The target is the DNA replication/recombination mediator RecO N-terminal domain-containing protein from the Parcubacteria group, possibly just one domain of it. The site spans helices, loops and a short strand, mixing hydrophobic and charged side chains.

Target sequence: MTSEYYTQALVLAKEPTGESDSQVFLYTADLGLVIAKAAGARKIVSKLAGHLEPPNIIAVRLVQKNRFQIVDALKISALPKSNNWAPILDLVKELTAEGQPDSELWRMIEGKSLEGGEILRVLGFDRAFAVCQDCGAKTPDNFLLKRLEYVCSVCLAQSGSPAHFVLK

The starting design, a 70-residue minibinder: MRRLRHNLQVRKVGDGYDIVMYDRGERILGEENVSAAELAAILRRVLASRDISPALRRRIEIELRALEAR

Folding the sequences together gives this model.
Amino acid sequence: MTSEYYTQALVLAKEPTGESDSQVFLYTADLGLVIAKAAGARKIVSKLAGHLEPPNIIAVRLVQKNRFQIVDALKISALPKSNNWAPILDLVKELTAEGQPDSELWRMIEGKSLEGGEILRVLGFDRAFAVCQDCGAKTPDNFLLKRLEYVCSVCLAQSGSPAHFVLK
Amino acid sequence: MRRLRHNLQVRKVGDGYDIVMYDRGERILGEENVSAAELAAILRRVLASRDISPALRRRIEIELRALEAR
């Protein structure tokens, strides 16, 4: 059975797959995280490629049989250039899940007001009540993306600085 | 209708554990100096909750695997 969806999405990441295709990570208003194939997206004549760039906000048509495929995309807007979006997009990609839309997170995307501390708070990791997991220091400055916990800068360095998001 | 905004902290203290959980700034759970077995039971009870985020659920599952590996 094939399902079709129309939704808005923030483009989180795009990775090449095969010779001319891309795997695209989307945070969608209606479906939460979606990992979809864009067939031929890296061909010179591709009509999808320019739309599927982080940090674009797009209208997207998806089909799903077993996996999602992007069949149409149109850039509506993009997050403002005034911010370094790569850490923010990675945070959203790491902390969201397929089939789990969060309306408060989408509202932040629509308002183009994504901040790492606010994303973490909405998703259950409010820094105001956190201590460093390793030493107990208050208001730790780093969030470990794999352990999903806060650490201070000293403990981060002692652990070899695994993948993390820096709060500010 | 709204997802709960739980915040979880687990810290090893000596031979035991401390756990604290907040919902929007209000402390809803707190235990001090619990054993690994007691902590695991608390975390499984939290996992039974319908209203935690996928990321928080994953965080708790990581902790449970670490406790069970001991």
């Amino acid at each position: 059975m094939t399902s079709e969806y129309y939704t808005q999405a923030l483009v989180l990441a795009k990775e090449p797959t095969g010779e001319s295709d891309s795997q695209v990570f989307l945070y969608t208003a209606d479906l939460g995280l979606v990992i979809a194939k864009a067939a031929g997206a890296r061909k010179i004549v591709s009509k999808l490629a320019g739309h599927l760039e982080p940090p674009n906000i797009i209208a997207v048509r998806l089909v799903q049989k077993n996996r999602f495929q992007i069949v149409d995309a149109l850039k509506i807007s993009a997050l403002p250039k005034s911010n370094n979006w790569a850490p923010i997009l990675d945070l959203v990609k790491e902390l969201t899940a397929e089939g789990q839309p969060d309306s408060e997170l989408w509202r932040m995307i629509e308002g183009k007001s994504l901040e790492g501390g606010e994303i973490l708070r909405v998703l259950g990791f409010d820094r105001a009540f956190a201590v460093c997991q390793d030493c107990g220091a208050k208001t730790p400055d780093n969030f470990l993306l794999k352990r999903l916990e806060y650490v201070c800068s000293v403990c981060l360095a002692q652990s070899g600085s695994p993948a993390h998001f820096v709060l500010k | 209708m709204r997802r709960l905004r739980h915040n979880l902290q687990v810290r090893k203290v000596g031979d035991g554990y401390d756990i604290v959980m907040y919902d929007r700034g209000e402390r809803i759970l707190g235990e001090e100096n619990v054993s690994a077995a007691e902590l695991a039971a608390i975390l499984r009870r939290v996992l039974a909750s319908r209203d935690i985020s996928p990321a928080l659920r994953r965080r708790i599952e990581i902790e449970l695997r670490a406790l069970e590996a001991r």

Every structure and binding outcome here is computed rather than measured. Each mutant is built on and compared with the baseline, the best design so far.

## Position 11

Binder Arg11, in the first strand, grazes target Gln133, Cys135 and Gly136. If we put glycine in place of Arg11, do we lose affinity?

Prediction: Yes, affinity falls, and the baseline stands. Gly11 makes no lasting contact, and its flexibility may loosen the strand.

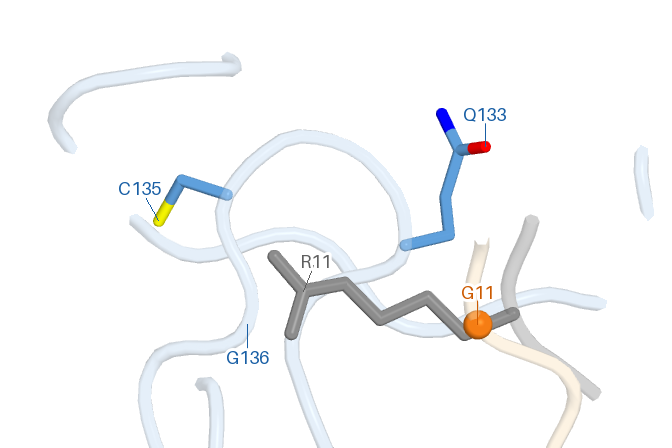
Glycine (orange) in place of binder Arg11 (gray), with target Gln133, Cys135 and Gly136 (blue). The close-ups each come from a single predicted structure, whose polar contacts are dashed; the description keeps to bonds found in a majority of the models.

## Positions 3 and 25

In the binder's loops, Arg3 forms a salt bridge with target Asp102, and Gly25 brushes target Phe129. Say we engineer glutamate in place of Arg3 and leucine in place of Gly25. Gain, loss, or no real change in binding?

Prediction: A large loss, so neither is kept. No reliable complex emerges. Charge repulsion or a strained loop could be responsible, but the two mutations cannot be separated.

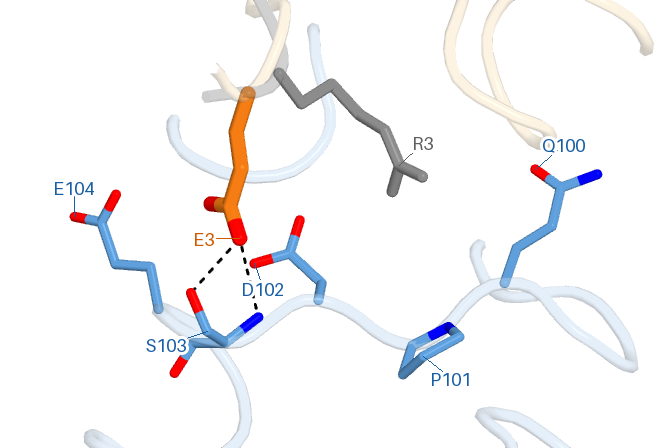
Glutamate in place of binder Arg3, with target Gln100, Asp102 and Glu104.

## Position 6

Binder His6, in a loop, lightly touches target Gly124 and Phe125. In which direction does leucine in place of His6 push binding?

Prediction: Upward, making this the baseline. Leu6 only skims target Gly124, so the benefit may be indirect. Binder Arg5 and Asn7 now rest against target Glu104 and Gly124 respectively, although binder Gln9 loses its hydrogen bond to target Phe129.

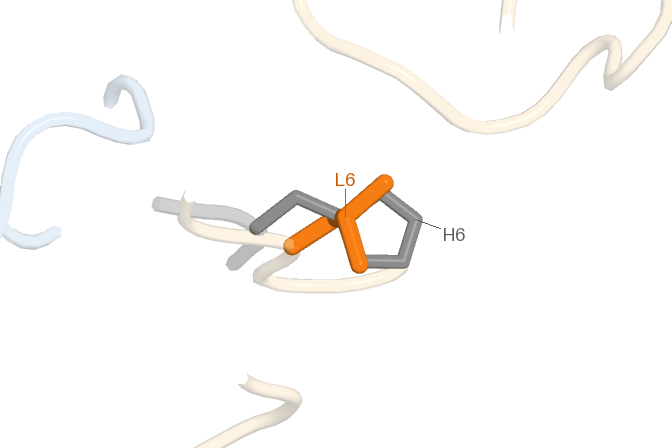
Leucine in place of binder His6, with no target residue near enough to draw.

## Position 55

Binder Ala55, in the second helix, nestles against target Leu95 and Phe125. With glycine in place of Ala55, does the binder hold on any differently?

Prediction: Yes, its hold weakens, so alanine stays. Gly55 only grazes those residues and target Leu148. Losing the methyl group probably costs both hydrophobic contact and helix stability.

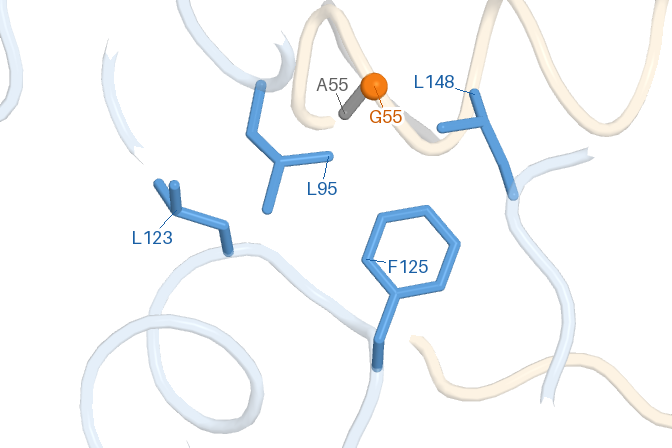
Glycine in place of binder Ala55, with target Leu95, Leu123, Phe125 and Leu148.

## Position 66

Binder Ala66, further along that helix, has no consistent target contact. Does arginine in place of Ala66 disrupt association?

Prediction: No, association is promoted, and Arg66 joins the baseline. Its salt bridge to target Glu149 may help, despite the positive target Arg147 nearby. Elsewhere, binder Arg11 settles against target Gln133, binder Glu63 nears the like-charged Glu149, and binder Arg3 loses its salt bridge, which thus seems dispensable.

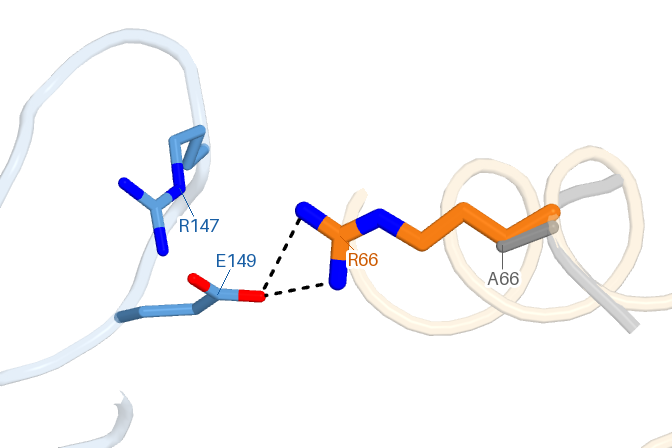
Arginine in place of binder Ala66, with target Arg147 and Glu149.

## Position 11 again

Binder Arg11 now lies against target Gln133 and hydrogen-bonds to the backbone there and at Cys132. Consider proline in place of Arg11. Does it raise, lower, or preserve binding?

Prediction: Lowers it sharply, and arginine stays. The binder cannot be placed with confidence. Proline removes the hydrogen-bonding groups and probably distorts the strand.

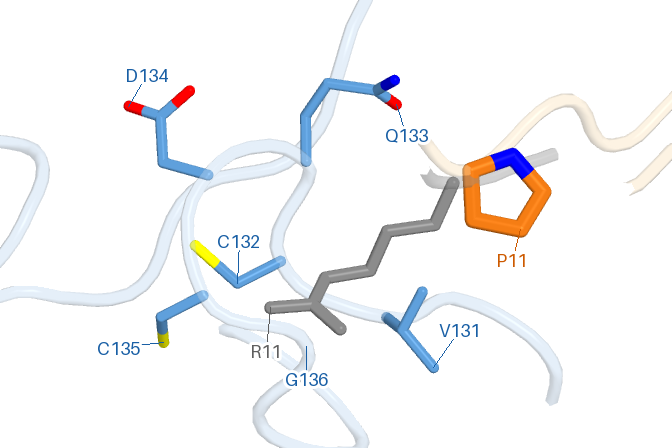
Proline in place of binder Arg11, with target Val131 through Gly136.

## Positions 8 and 56

Binder Leu8 pairs backbone to backbone with target Gly124, while binder Leu56 leans on target Phe125. If we put asparagine in place of Leu8 and methionine in place of Leu56, do we lose affinity?

Prediction: Yes, affinity falls steeply, so both leucines remain. The modelled arrangement is uncertain. Asparagine may weaken the strand, or methionine may fit poorly; either or both could contribute.

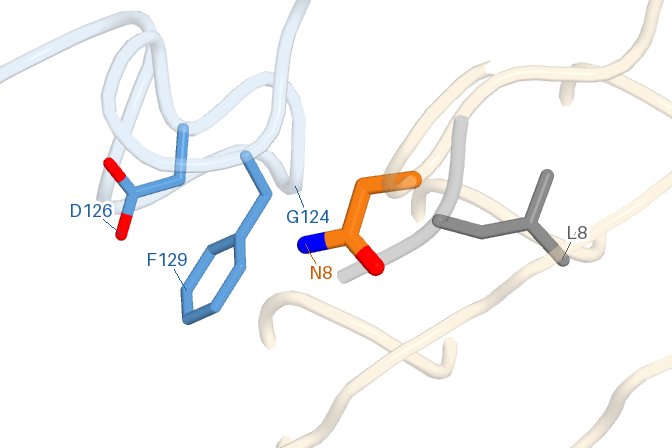
Asparagine in place of binder Leu8, with target Gly124, Asp126 and Phe129.

## Position 54

Binder Pro54 opens the second helix, against target Ala97 and Gln100. Say we introduce alanine in place of Pro54. Gain, loss, or no real change in binding?

Prediction: No real change, and the baseline keeps proline. Ala54 still meets target Gln100, suggesting that the ring and its contact with Ala97 add little.

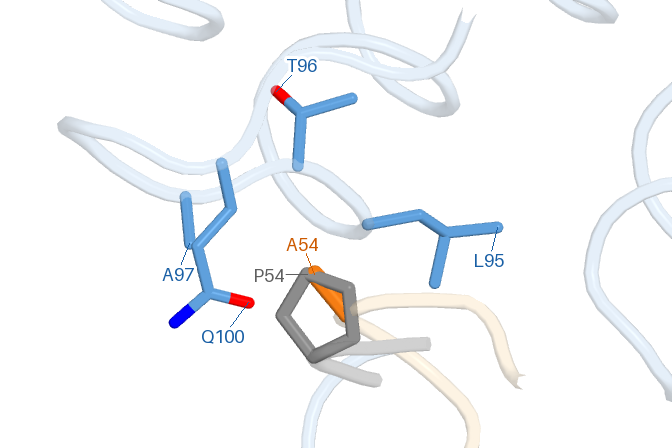
Alanine in place of binder Pro54, with target Leu95, Thr96, Ala97 and Gln100.

## Position 9

Binder Gln9, in the first strand, touches target Ala130 and hydrogen-bonds to the backbone of target Val131. In which direction does tyrosine in place of Gln9 push binding?

Prediction: Downward, so it is dropped. Tyr9 lies against both residues without the hydrogen bond, and binder Arg11 loses its contacts with target Gln133. Accommodating the hydroxyl-bearing ring may shift the strand.

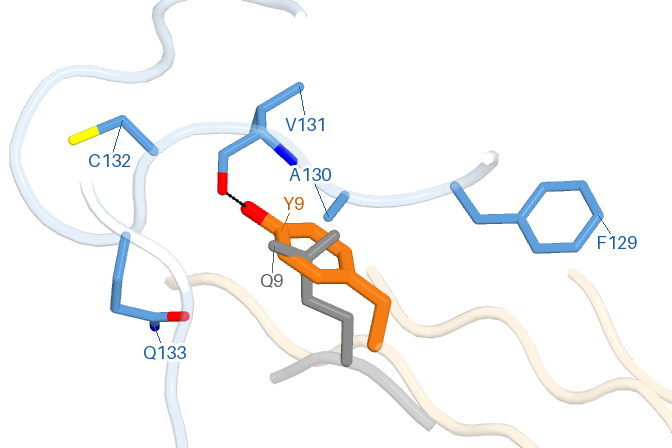
Tyrosine in place of binder Gln9, with target Phe129 through Gln133.

## Positions 9 and 12

Binder Gln9 still meets target Ala130 and Val131, and binder Lys12, on the same strand, skims target Gln133. With phenylalanine in place of Gln9 and arginine in place of Lys12, does the binder hold on any differently?

Prediction: Yes, it holds on better, and both enter the baseline. Phe9 sits among target Phe125, Phe129, Ala130 and Tyr150, while Arg12 only skims Gln133. This hydrophobic patch may suit a ring without tyrosine's hydroxyl, though the paired mutations leave the credit unsettled.

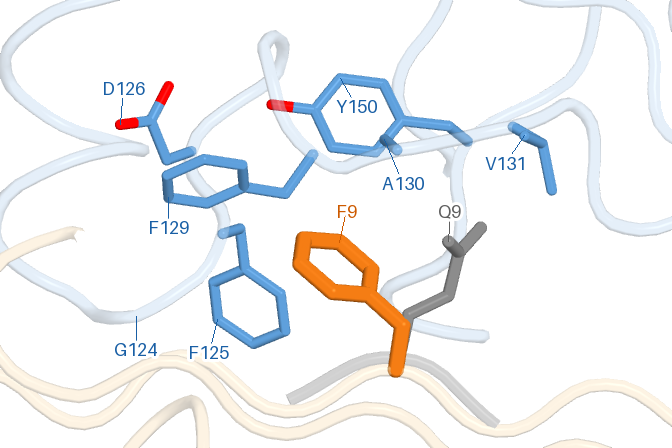
Phenylalanine in place of binder Gln9, with target Phe125, Phe129, Ala130 and Tyr150.

## Position 66 again

Binder Arg66 pairs with target Glu149 while close to target Arg147. Does aspartate in place of Arg66 disrupt association?

Prediction: No, association is about the same, and arginine stays. Asp66 bridges to target Arg147 instead. Binder Arg59 approaches Arg147 and stops packing against target Glu149, while binder Glu63 no longer crowds Glu149. Either charge apparently finds a partner here.

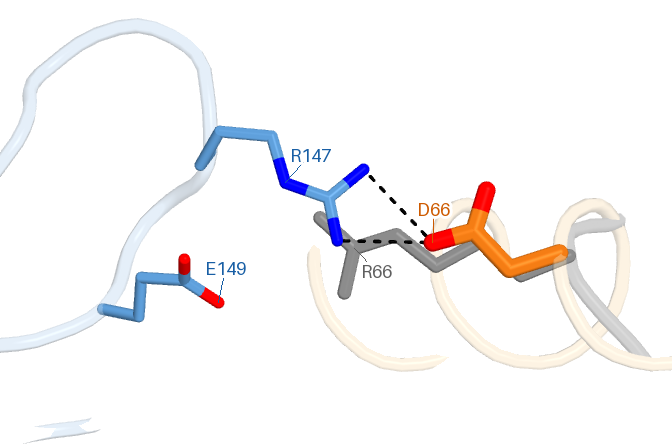
Aspartate in place of binder Arg66, with target Arg147 and Glu149.

## An amide at position 9

Binder Phe9 contacts target Phe125, Phe129, Ala130 and Tyr150. Consider asparagine in place of Phe9. Does it raise, lower, or preserve binding?

Prediction: Lowers it greatly, and the baseline stands. Asn9 offers only a hydrogen bond to the backbone of target Phe129. Binder Arg11 loses its hydrogen bonds, and binder Arg59 its packing against target Glu149. A small polar group probably leaves the patch unfilled.

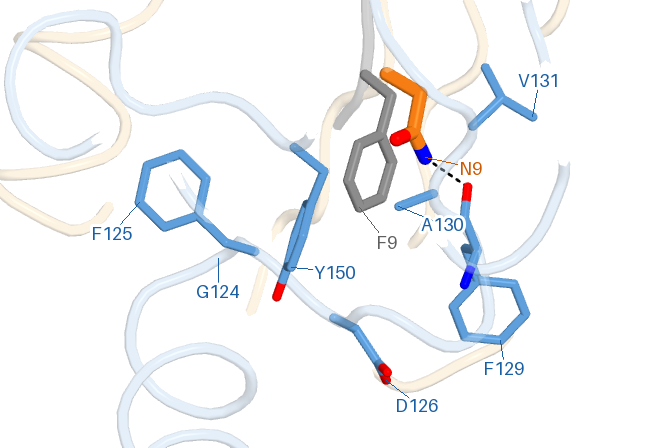
Asparagine in place of binder Phe9, with target Phe125, Phe129, Ala130 and Tyr150.

## An aliphatic chain at position 9

Binder Phe9 occupies that same largely aromatic patch. If we put leucine in place of Phe9, do we lose affinity?

Prediction: Yes, a great deal, so phenylalanine remains. No dependable binding arrangement is found. Hydrophobicity alone seems insufficient, and the ring's size and flatness likely matter.

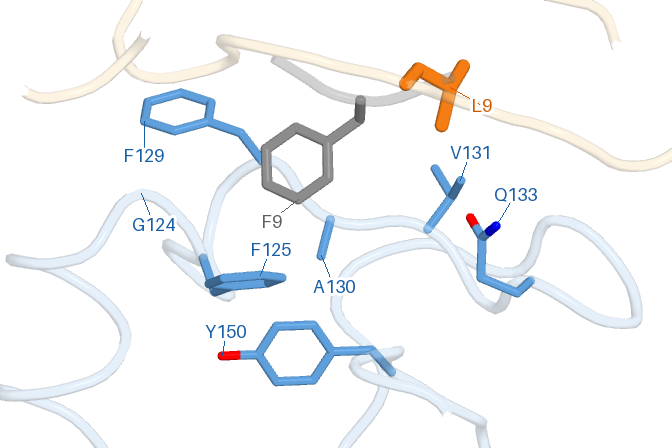
Leucine in place of binder Phe9, with target Phe125, Phe129, Ala130 and Tyr150.

## Position 10

The backbone of binder Val10 hydrogen-bonds to target Gln133. Say we engineer histidine in place of Val10. Gain, loss, or no real change in binding?

Prediction: A large loss, and valine stays. His10 has no stable target contact, and binder Arg11 lets go of target Cys132 and Gln133. Valine's branched, strand-favoring side chain may keep this segment aligned.

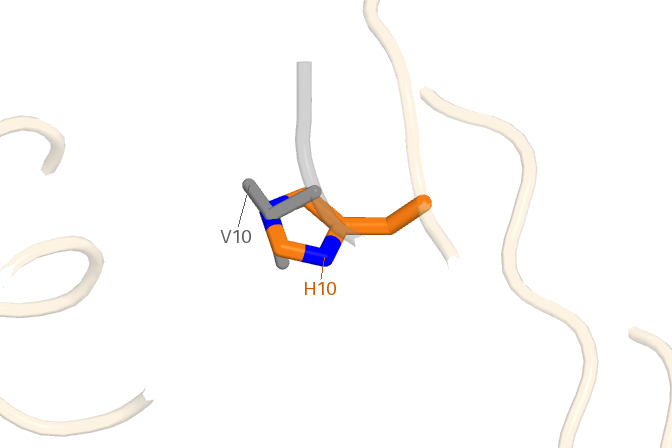
Histidine in place of binder Val10, with no target residue near enough to draw.

## Position 22

Binder Tyr22, in the second strand, rests on target Phe129. In which direction does alanine in place of Tyr22 push binding?

Prediction: Upward, and Ala22 joins the baseline. It still touches target Phe129, as binder Val20 now does too. Trimming the bulky ring may let the strand settle closer.

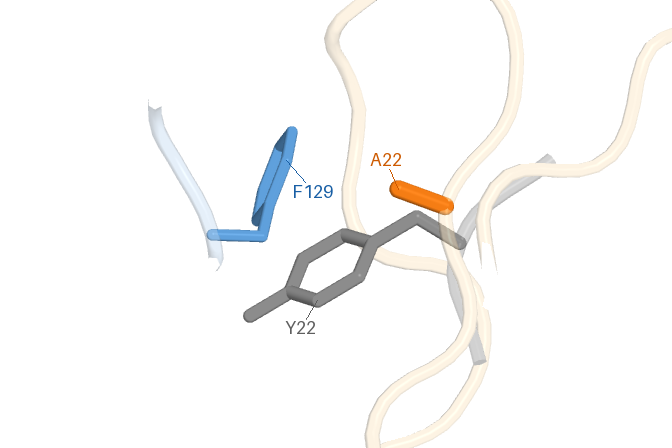
Alanine in place of binder Tyr22, with target Phe129.

## Position 59

Binder Arg59, in the second helix, lies against target Phe125, Leu148 and Glu149, hydrogen-bonding to the Leu148 backbone and forming a salt bridge with Glu149. With leucine in place of Arg59, does the binder hold on any differently?

Prediction: Yes, it holds less well, so arginine stays. Leu59 retains only contact with target Leu148, presumably because it lacks arginine's reach and charged tip.

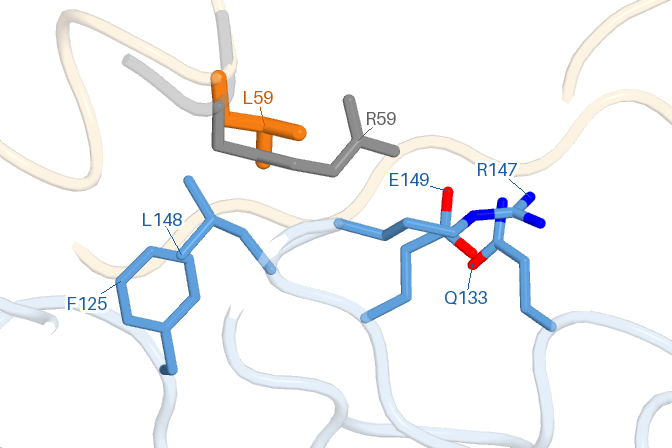
Leucine in place of binder Arg59, with target Phe125, Leu148 and Glu149.

## Position 59 again

Binder Arg59 keeps those contacts, including the salt bridge to target Glu149. Does glutamate in place of Arg59 disrupt association?

Prediction: Yes, severely, and the baseline stands. No trustworthy complex is available to inspect, but repulsion from target Glu149 could explain why glutamate costs more than leucine.

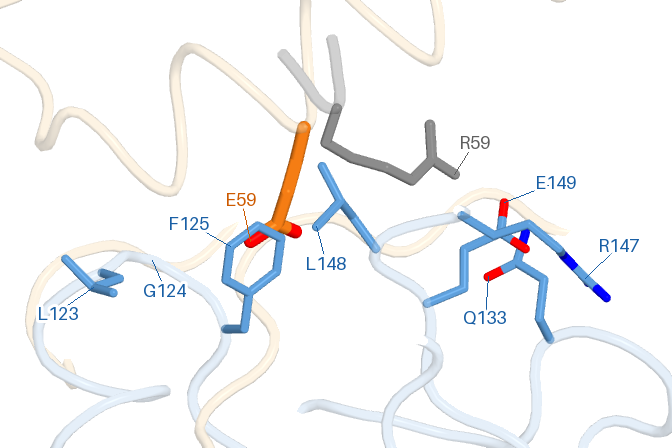
Glutamate in place of binder Arg59, laid onto the earlier design's pose, with target Phe125, Arg147, Leu148 and Glu149.

## What the predictions favor

The best design carries leucine in place of His6, phenylalanine in place of Gln9, arginine in place of Lys12, alanine in place of Tyr22 and arginine in place of Ala66. Its predicted binding is far better than the starting design's, and its interface is modelled with confidence.

Final sequence: MRRLRLNLFVRRVGDGYDIVMADRGERILGEENVSAAELAAILRRVLASRDISPALRRRIEIELRRLEAR

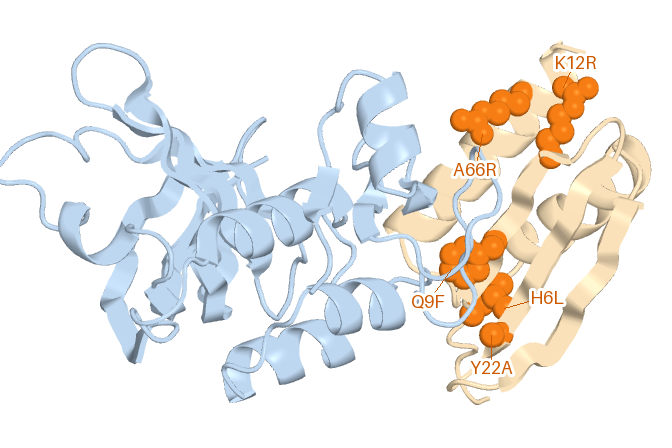
The final complex, with the target pale blue, the binder pale orange and side chains that differ from the start as orange spheres.

The predictions favor a binder strand hydrogen-bonded along the target loop from Gly124 to Gln133. Binder Phe9 fills the aromatic patch, with Val10 and Arg11 apparently securing the strand beside it. On the binder's second strand, a small side chain at position 22 joins Val20 against target Phe129.

On the binder's second helix, they favor hydrophobic Ala55 and Leu56 against target Phe125, and a long, positive Arg59 reaching target Leu148 and Glu149. Binder position 66 accepts arginine or aspartate, and position 54 proline or alanine.

The binder substitutions to avoid are tyrosine, leucine or asparagine at 9, histidine at 10, glycine or proline at 11, glycine at 55, and leucine or especially glutamate at 59. Glutamate at 3 with leucine at 25, and asparagine at 8 with methionine at 56, are disfavored as pairs, with their individual effects unknown.